Target, an acyl-CoA thioesterase from Alteromonadaceae: MIDSYFSKPNPFTCLWSIDSDVIDHYGHVNNVAYVKQLEVTAWRHSNELGLTIAAYQQVDRGMAIIEHHIKYLGAVLENDHIICATWITHCDKRLTLTRYFEFYSKAKQKIILKAETKFACIALSSGKPKKMPELFVAPYFAEMLRQC

Starting antibody Fv, numbered sequentially along each chain: VH: EVQLQESGPSLVKPSQTLSLTCSVTGDDDENGTKSWIRKFPGNKLEYMGYIEDRDWYEYHPSLKSRISITRDTSKNQHYLQLSSVTTEDTATYYCANHRLMYWGEGTLVTVSA VL: DIVLTQSPATLSVTPGDSVSLSCRASQSREYGFHWYQQKSHESPRLLIKYVKFRNSGIPSRFSGSGSGTDFTLSINSVETEDFGMYFCQQENKQSGTFGGGTKLEIK

Backbone model:
């Protein structure tokens, strides 16, 4: 990992520029903003794989979050630039998907957040667990293998 | 709709550095990963590499000693530099997004004395 | 290293014929396999993603199949606009790998 900021190879990444609108009364990025950015990062990755809102609606399926585990490892200040990385670390080809995340601060030159999110496939119309269609399995499983 | 356009010289002499620019217009994809691909005479395609951020990039192993991919996010442009070119680097060069869903029009670069 | 071998190198057909193009990978990669078309004087375009899923706007006469190391692009009733080059591609950890291509030409 000589040229890598992250503990794992081949992440999906996106840049998060820290503006005043996410800064709390203590001058740090508020916790809600981190959770929002985890969702933004996951969503951008899924979209890059071809899984858009339209695709989810067409098959009446979505990936619902069932667990977050977040470790806050450093404070982030206004005007920082954060590289947000995600990996698909588990896909059972049927119901569940697991993502791992690392956020890297360009200003502090270190990882400031680690997270894991577990998803389950649901029918959008009912909110009940339903099997992932192959339309989801193919891109997610291929990406897990590419990022391994 | 995303549009990509390559620009740069069409002729480069052996041992020089080939330099190309990709300009991206349309959707606001300023932070998206950008890549370069080339097609040789004889229709062989080669994925050259990509860049996500100034310090986050990966290159084809055979090109690693000679290639540099950089970007200017404020201009929504990314760049290819290939040093020490030979006639074997004659190809049509394309820029694209990381997943190769959107391709530029391509630009032929000839390496000749 | 992953090697993709496409066959045949050239396929000469009459419009209306149905054809199959083959791609064999030296290693199995589940789902991370795609097909591209390049017509004369055009850029490549994505036809089939993840083995079998047509990209947006691709006519239904194009279909993909395969598993393991053997993959097929099928064109049902070739139309005159279908002539050109077809490339397979397999994802890998460092860069994508392309096959050598199949030229589909008029008989």
């Amino acid at each position: 990992m000589i040229d890598s900021y992250f503990s794992k190879p081949n992440p999906f990444t996106c840049l998060w520029s820290i503006d005043s609108d996410v800064i709390d009364h203590y001058g740090h990025v508020n916790n809600v903003a981190y959770v929002k950015q985890l969702e933004v990062t996951a969503w951008r990755h899924s979209n890059e794989l071809g899984l858009t809102i339209a695709a989810y609606q067409q098959v009446d399926r979505g990936m619902a979050i069932i667990e977050h585990h977040i470790k806050y490892l450093g404070a982030v200040l206004e005007n920082d630039h954060i590289i947000c990385a995600t990996w698909i670390t588990h896909c059972d080809k049927r119901l569940t998907l697991t993502r791992y995340f690392e956020f890297y601060s360009k200003a502090k030159q270190k990882i400031i957040l680690k997270a894991e999110t577990k998803f389950a496939c649901i029918a959008l119309s009912s909110g009940k667990p339903k099997k992932m269609p192959e339309l989801f399995v193919a891109p997610y499983f291929a990406e897990m293998l590419r990022q391994c | 709709e995303v549009q990509l356009q390559e620009s740069g010289p069409s002729l480069v002499k052996p041992s020089q550095t080939l330099s190309l620019t990709c300009s991206v217009t349309g959707d606001d994809d300023e932070n998206g990963t950008k890549s370069w691909i080339r097609k040789f005479p004889g229709n062989k395609l080669e994925y050259m590499g990509y860049i996500e951020d100034r310090d986050w990039y990966e290159y084809h192993p055979s090109l690693k000693s000679r290639i540099s991919i950089t970007r200017d996010t404020s201009k929504n442009q990314h760049y290819l530099q290939l040093s020490s070119v030979t006639t074997e680097d004659t190809a049509t060069y394309y820029c694209a997004n990381h997943r190769l869903m959107y391709w530029g029009e391509g630009t032929l670069v000839t390496v000749s004395a | 290293d992953i090697v993709l071998t496409q066959s045949p190198a050239t396929l000469s057909v009459t419009p209306g014929d149905s054809v199959s193009l083959s791609c064999r990978a030296s290693q199995s990669r589940e789902y991370g396999f795609h097909w591209y078309q390049q017509k004369s004087h055009e850029s490549p375009r994505l036809l089939i993603k993840y083995v079998k899923f047509r990209n947006s706007g691709i006519p239904s006469r194009f279909s993909g199949s395969g598993s393991g190391t053997d993959f097929t692009l099928s064109i049902n009733s070739v139309e005159t606009e279908d002539f050109g080059m077809y490339f397979c591609q397999q994802e890998n950890k460092q860069s994508g790998t392309f096959g050598g291509g199949t030229k589909l030409e008029i008989k």

All structures and outcomes here are computed, with changes in binding judged by how a prediction model scores the interface and never by experiment.

In round 1, what does heavy Arg99Ser do?

Result: The mutant is far inferior to the starting design by the score. Heavy Arg99, in CDR-H3, lies against target Glu48 and forms salt bridges with target Glu48 and Glu143. With serine, no reliable pose emerges. A long, positive side chain probably anchors the antibody between these two acids. The starting sequence remains the working design.

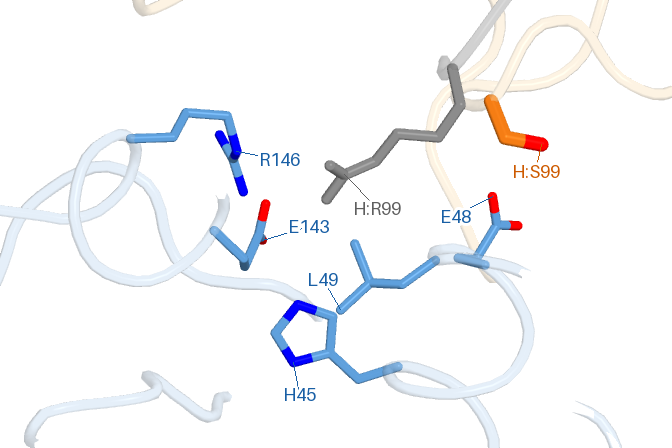
Heavy Arg99Ser near target Glu48, Glu143 and Arg146, with the old side chain gray, the new one orange and target residues blue. Here and below, any dashes link polar atoms that lie close in one sampled model; the text goes by what most predictions agree on, which may be fewer bonds.

How does heavy Arg54Ala fare in round 2?

Result: This mutant is superior by the score and becomes the working design. The arginine, in CDR-H2, has no lasting contact, whereas alanine rests on target Cys14, Leu15 and Ile83. A small, nonpolar side chain may let the loop settle against these strand residues.

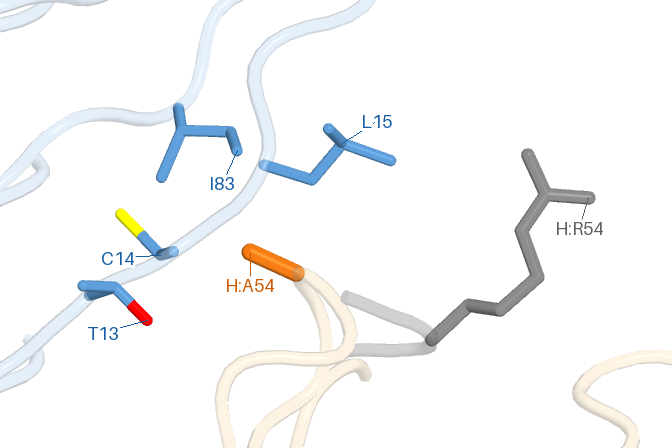
Heavy Arg54Ala with target Thr13, Cys14, Leu15 and Ile83, the old binder laid onto the new pose.

What comes of heavy Glu52Asp in round 3?

Result: The score is about level, so the mutation is not kept. The glutamate packs against target Phe12 and Thr13 and hydrogen bonds to both the backbone and side chain of that threonine. Aspartate retains only the side-chain bond, but it also escapes the like charge of target Glu48. The two effects may cancel.

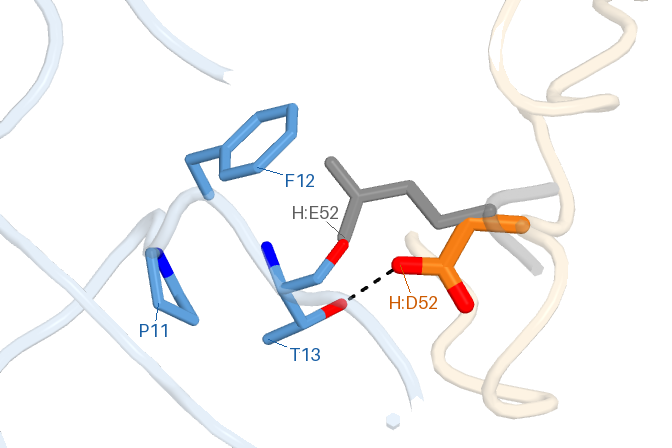
Heavy Glu52Asp beside target Pro11, Phe12 and Thr13.

What happens in round 4, with heavy Glu52Asp + Asp53Gln + Trp56Leu + His98Lys?

Result: The combination is superior by the score, and all four mutations enter the working design. Heavy Asp52 again holds target Thr13. Heavy Gln53 exchanges a salt bridge with target Arg44 for packing on target Phe12 and Cys14. Heavy Leu56 keeps the tryptophan's contacts with target Ile2 and Tyr5, gives up Phe6, Pro11 and Thr13, and reaches Ile83, a nonpolar setting that suits leucine.

In CDR-H3, heavy Lys98 replaces a hydrogen bond to target Glu48 with one to the target Asn47 backbone, while laying a positive side chain against the glutamate. No single mutation can be credited, and Glu52Asp alone makes little difference.

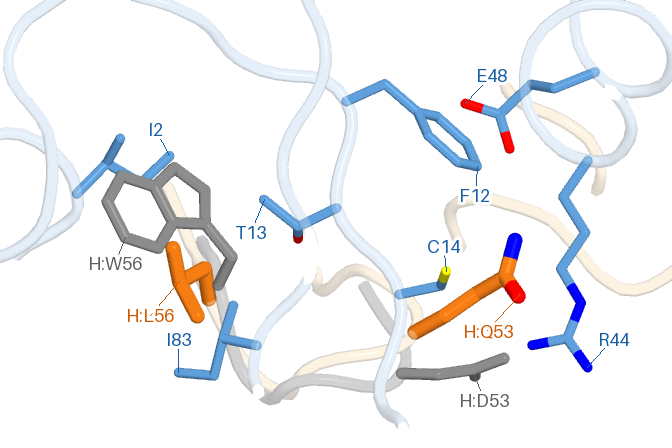
Heavy Trp56Leu and Asp53Gln among target Ile2, Phe12, Cys14, Arg44 and Ile83.

Where does round 5 lead, with heavy Leu56Ile + Arg99Ala and light Phe53Leu + Lys93Trp?

Result: By the score, this design is far inferior, and it is dropped. Heavy Ala99 loses both salt bridges, heavy Ile56 touches only target Ile2, and light Leu53 merely grazes target Glu134, Leu135 and Ala138. Light Trp93 keeps the contact with target Asn10, but the pose shifts and light Glu30 loses its salt bridge to target Lys93. Given round 1, removing the arginine is the likeliest cause.

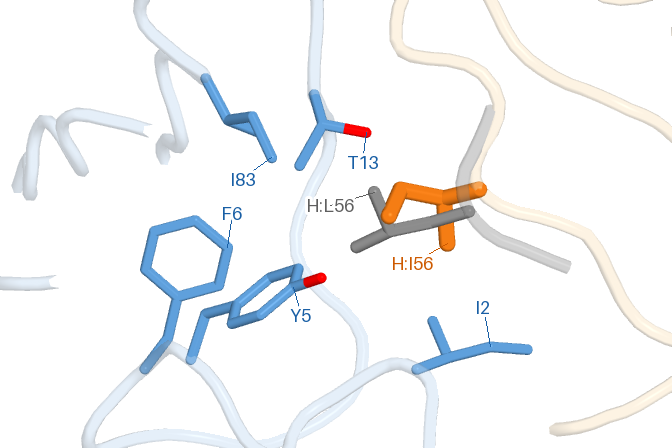
Heavy Leu56Ile near target Ile2, Tyr5 and Ile83.

Round 6 brings heavy Asp52Asn + Leu56His and light Glu91Tyr + Gln94Thr. What follows?

Result: The score is essentially unchanged, and the working design stands. Heavy Asn52 adds a bond to the target Thr13 backbone. Heavy His56 trades packing on target Tyr5 and Ile83 for contacts that include hydrogen bonds to target Asp3 and Thr13. Light Tyr91 removes an acid near target Glu143 and leans on target Arg146, which light Thr94 only brushes. Lost packing may offset the new bonds.

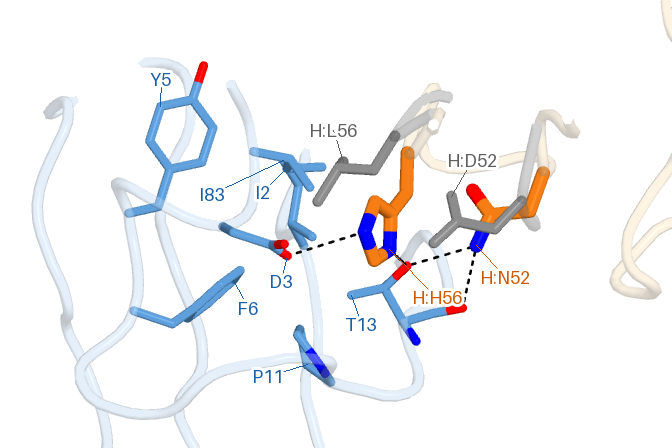
Heavy Leu56His and Asp52Asn with target Ile2, Asp3, Pro11 and Thr13.

What does round 7 show for heavy Asp52Thr + Leu56Phe and light Glu30Leu + Lys93Ile?

Result: The variant is far inferior by the score and is discarded. Heavy Thr52 still bonds to target Thr13, and heavy Phe56 covers target Ile2, Tyr5, Phe6 and Thr13. The clearer losses are on the light chain. Leu30 there forfeits the salt bridge to target Lys93 and the packing on target Phe141, while light Tyr31 lets go of target Glu134 and light Ile93 scarcely reaches the target. Loosening CDR-L1 is a plausible cause, though it is not isolated.

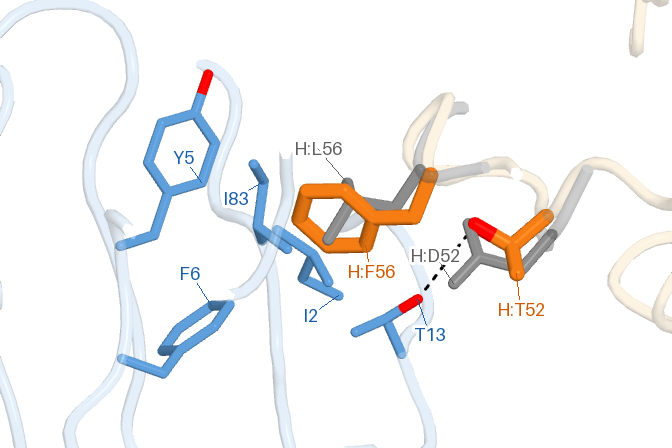
Heavy Leu56Phe and Asp52Thr near target Ile2, Tyr5, Phe6 and Thr13.

How do heavy Tyr50Leu + Ala54Arg + Leu56Met and light Gly32Ser perform in round 8?

Result: They are inferior by the score, and none is kept. Heavy Arg54 now forms a salt bridge with target Asp3 and packs broadly, but heavy Met56 leaves the leucine's nonpolar patch. Heavy Thr33 and Asp52 also lose their bonds to target Glu48 and Thr13, respectively. Heavy position 50 and light position 32 have little contact either way. As in round 2, the design with arginine trails, perhaps because its bulk displaces the loop.

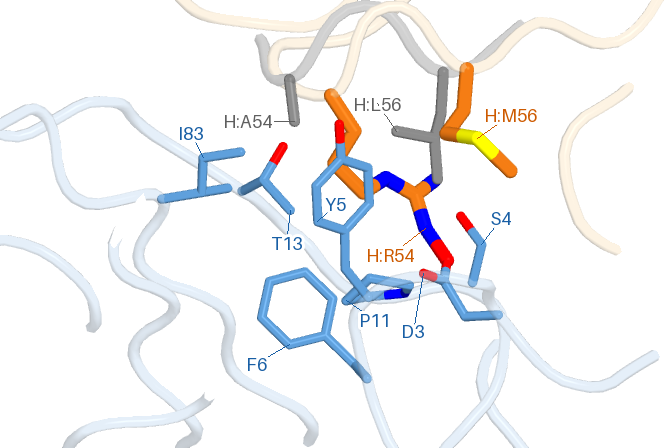
Heavy Ala54Arg and Leu56Met near target Asp3, Ser4, Tyr5 and Thr13, the old binder laid onto the new pose.

What is the effect of heavy Thr33Ser in round 9?

Result: The score hardly moves, and threonine stays. This CDR-H1 residue bonds to target Glu48 through both backbone and side chain, whereas serine makes only glancing contact. Heavy Lys98 gains a salt bridge to the same glutamate, which may compensate.

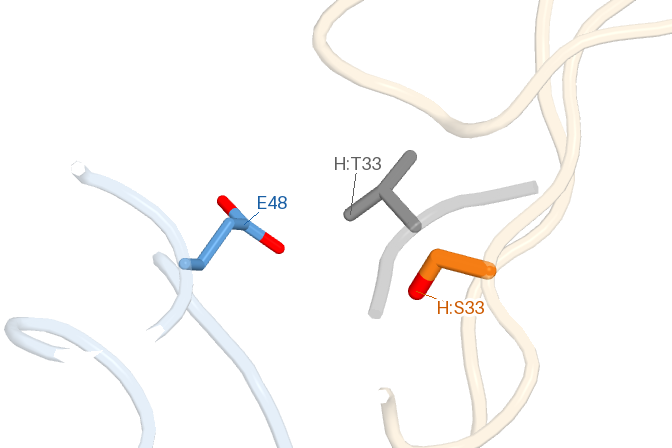
Heavy Thr33Ser beside target Glu48.

And heavy Leu56Tyr in round 10?

Result: The two designs score about equally, so leucine is retained. Tyrosine keeps target Ile2 and swaps target Tyr5 and Ile83 for Asp3, Asn10 and Pro11, bonding to the backbone of that asparagine. This site apparently accommodates a polar ring as readily as leucine.

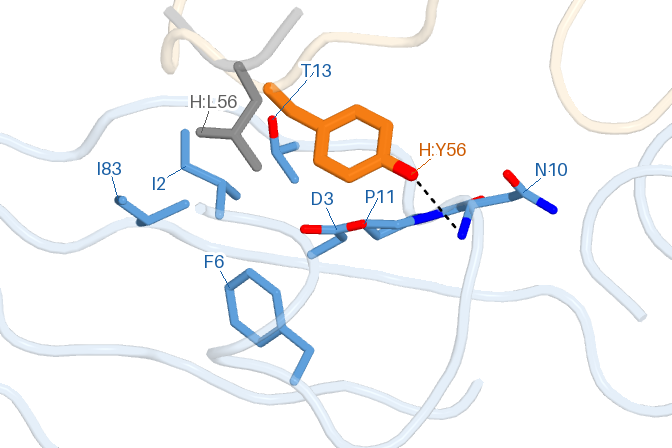
Heavy Leu56Tyr with target Ile2, Asp3, Asn10 and Pro11.

What does round 11 yield from heavy Thr33Ile + Leu56Ile and light Tyr31Phe + Phe53Tyr?

Result: The score rates it far inferior, and it is set aside. Light Tyr31 normally bonds to target Glu134 and lies across target Val137, Ala138 and Phe141. Phenylalanine, lacking the hydroxyl, sits instead by target Leu145 and Arg146, and light Glu30 loses its salt bridge. Heavy Ile33 keeps its backbone bond to target Glu48, heavy Ile56 touches only target Ile2, and light Tyr53 bonds to the target Glu134 backbone. The hydroxyl of light Tyr31 may help position CDR-L1, but the other mutations could share the blame.

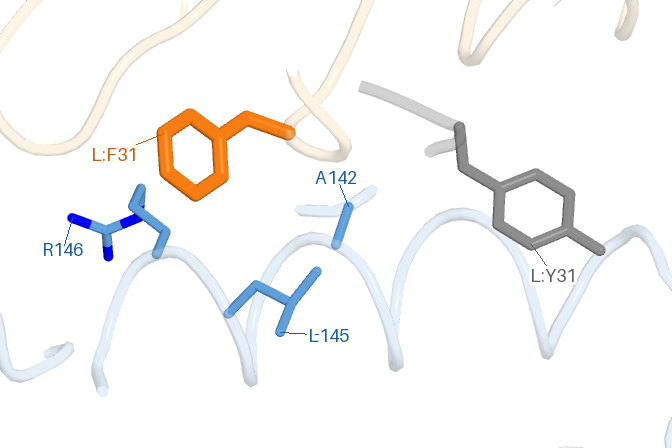
Light Tyr31Phe near target Ala142, Leu145 and Arg146, the old binder laid onto the new pose.

In round 12, what happens with heavy Lys98Tyr and light Tyr31Leu + Gly32Trp + Lys93Leu?

Result: This set is far inferior by the score and is not adopted. Light Leu31 loses the bond to target Glu134, while light Trp32 and Leu93 both pack on target Arg146. The tryptophan also bonds to the target Ala142 backbone. Heavy Tyr98 only skims target Glu48, and even the unmutated heavy Arg99 loses its salt bridge there. The new contacts seem a poor exchange for the hold on these acids.

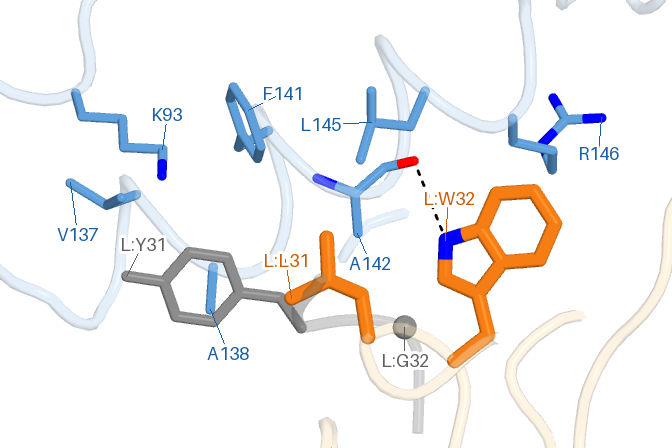
Light Tyr31Leu and Gly32Trp with target Phe141, Ala142, Leu145 and Arg146.

What does light Arg29Leu do in round 13?

Result: It leaves the score about where it is and is not carried forward. Neither side chain makes a stable contact with the target, which fits the lack of effect.

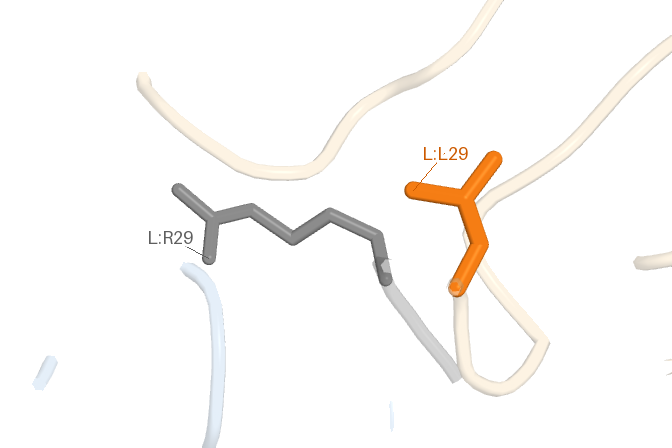
Light Arg29Leu, with no target residue close enough to be drawn.

How does round 14 turn out, with heavy Gln53Asn + Tyr57Phe + Glu58Asn and light Tyr50Ala?

Result: It is on a par with the working design, which stays. Heavy Asn53 largely withdraws from the target strand, and light Ala50 gives up most of the packing on target Ala138, Pro139 and Ala142. Heavy Phe57 keeps target Met1 and gains a backbone-to-backbone bond with target Ile2, which heavy Asn58 still touches. The lost contacts may be minor or compensated.

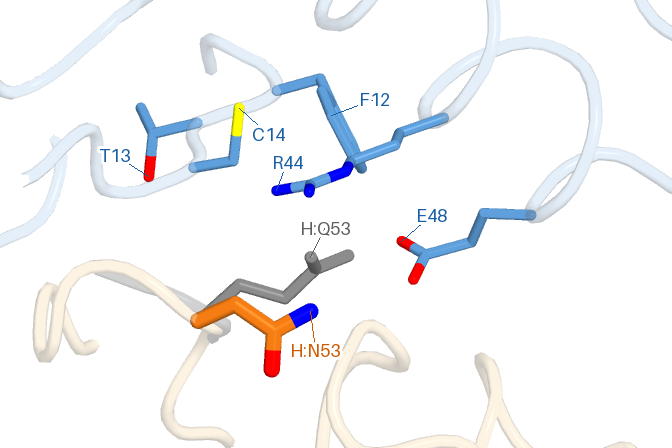
Heavy Gln53Asn near target Phe12, Thr13 and Cys14.

What about light Tyr50Gln in round 15?

Result: The score shows no real difference, so tyrosine remains. Glutamine still rests on target Ala138 and Pro139, losing Ala142. Together with round 14, this suggests that this CDR-L2 position does not need a ring.

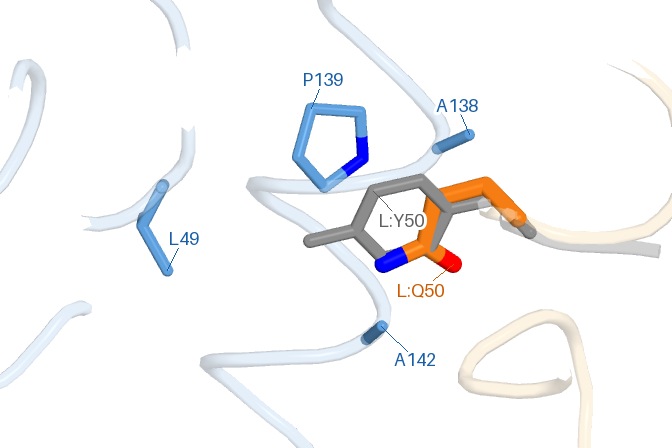
Light Tyr50Gln beside target Ala138, Pro139 and Ala142.

What does light Phe53Tyr do alone in round 16?

Result: The outcome is a near tie, and phenylalanine is kept. Tyrosine gains a hydrogen bond to target Glu134 and moves from target Leu135 to Ala138, while light Lys52 loses its salt bridge to that glutamate. One polar contact seems to replace another, so this mutation alone is unlikely to explain round 11.

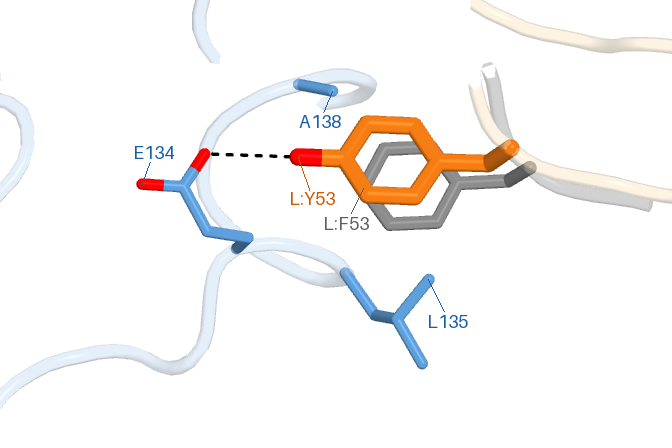
Light Phe53Tyr with target Glu134, Leu135 and Ala138.

How does heavy Glu58Val compare in round 17?

Result: It scores about the same and is not kept. Both side chains lie against target Ile2, so the charge appears unimportant.

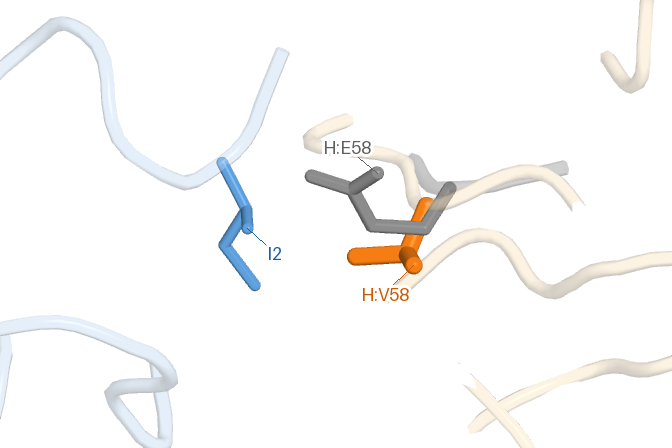
Heavy Glu58Val beside target Ile2.

The best design overall comes from round 4 and carries heavy Glu52Asp + Asp53Gln + Arg54Ala + Trp56Leu + His98Lys. It is far superior to the start by the score, and its interface is predicted with confidence.

Its sequence: VH: EVQLQESGPSLVKPSQTLSLTCSVTGDDDENGTKSWIRKFPGNKLEYMGYIDQADLYEYHPSLKSRISITRDTSKNQHYLQLSSVTTEDTATYYCANKRLMYWGEGTLVTVSA VL: DIVLTQSPATLSVTPGDSVSLSCRASQSREYGFHWYQQKSHESPRLLIKYVKFRNSGIPSRFSGSGSGTDFTLSINSVETEDFGMYFCQQENKQSGTFGGGTKLEIK

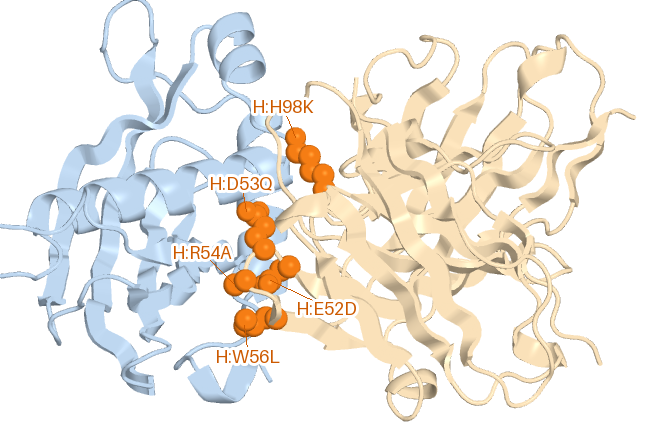
The final complex, with the target pale blue, the binder pale orange and side chains that differ from the start as orange spheres.

The predictions favor, above all, arginine at heavy 99, bridging target Glu48 and Glu143, with heavy Thr33 and Lys98 nearby. Along target Thr13 to Leu15, they favor a small residue at heavy 54 and a hydrogen bond from heavy 52 to the threonine. Heavy 56 can be leucine or tyrosine against target Ile2. On the light chain, Glu30 paired with target Lys93 and Tyr31 bonded to target Glu134 look worth keeping, although they are only changed alongside other mutations. Light 29, 50 and 53 and heavy 58 tolerate the single substitutions tried.

The changes to avoid are shortening heavy Arg99, restoring arginine at heavy 54 and, less certainly, stripping the polar groups from light 30 and 31. New contacts elsewhere do not rescue predicted binding in the designs that lose these anchors.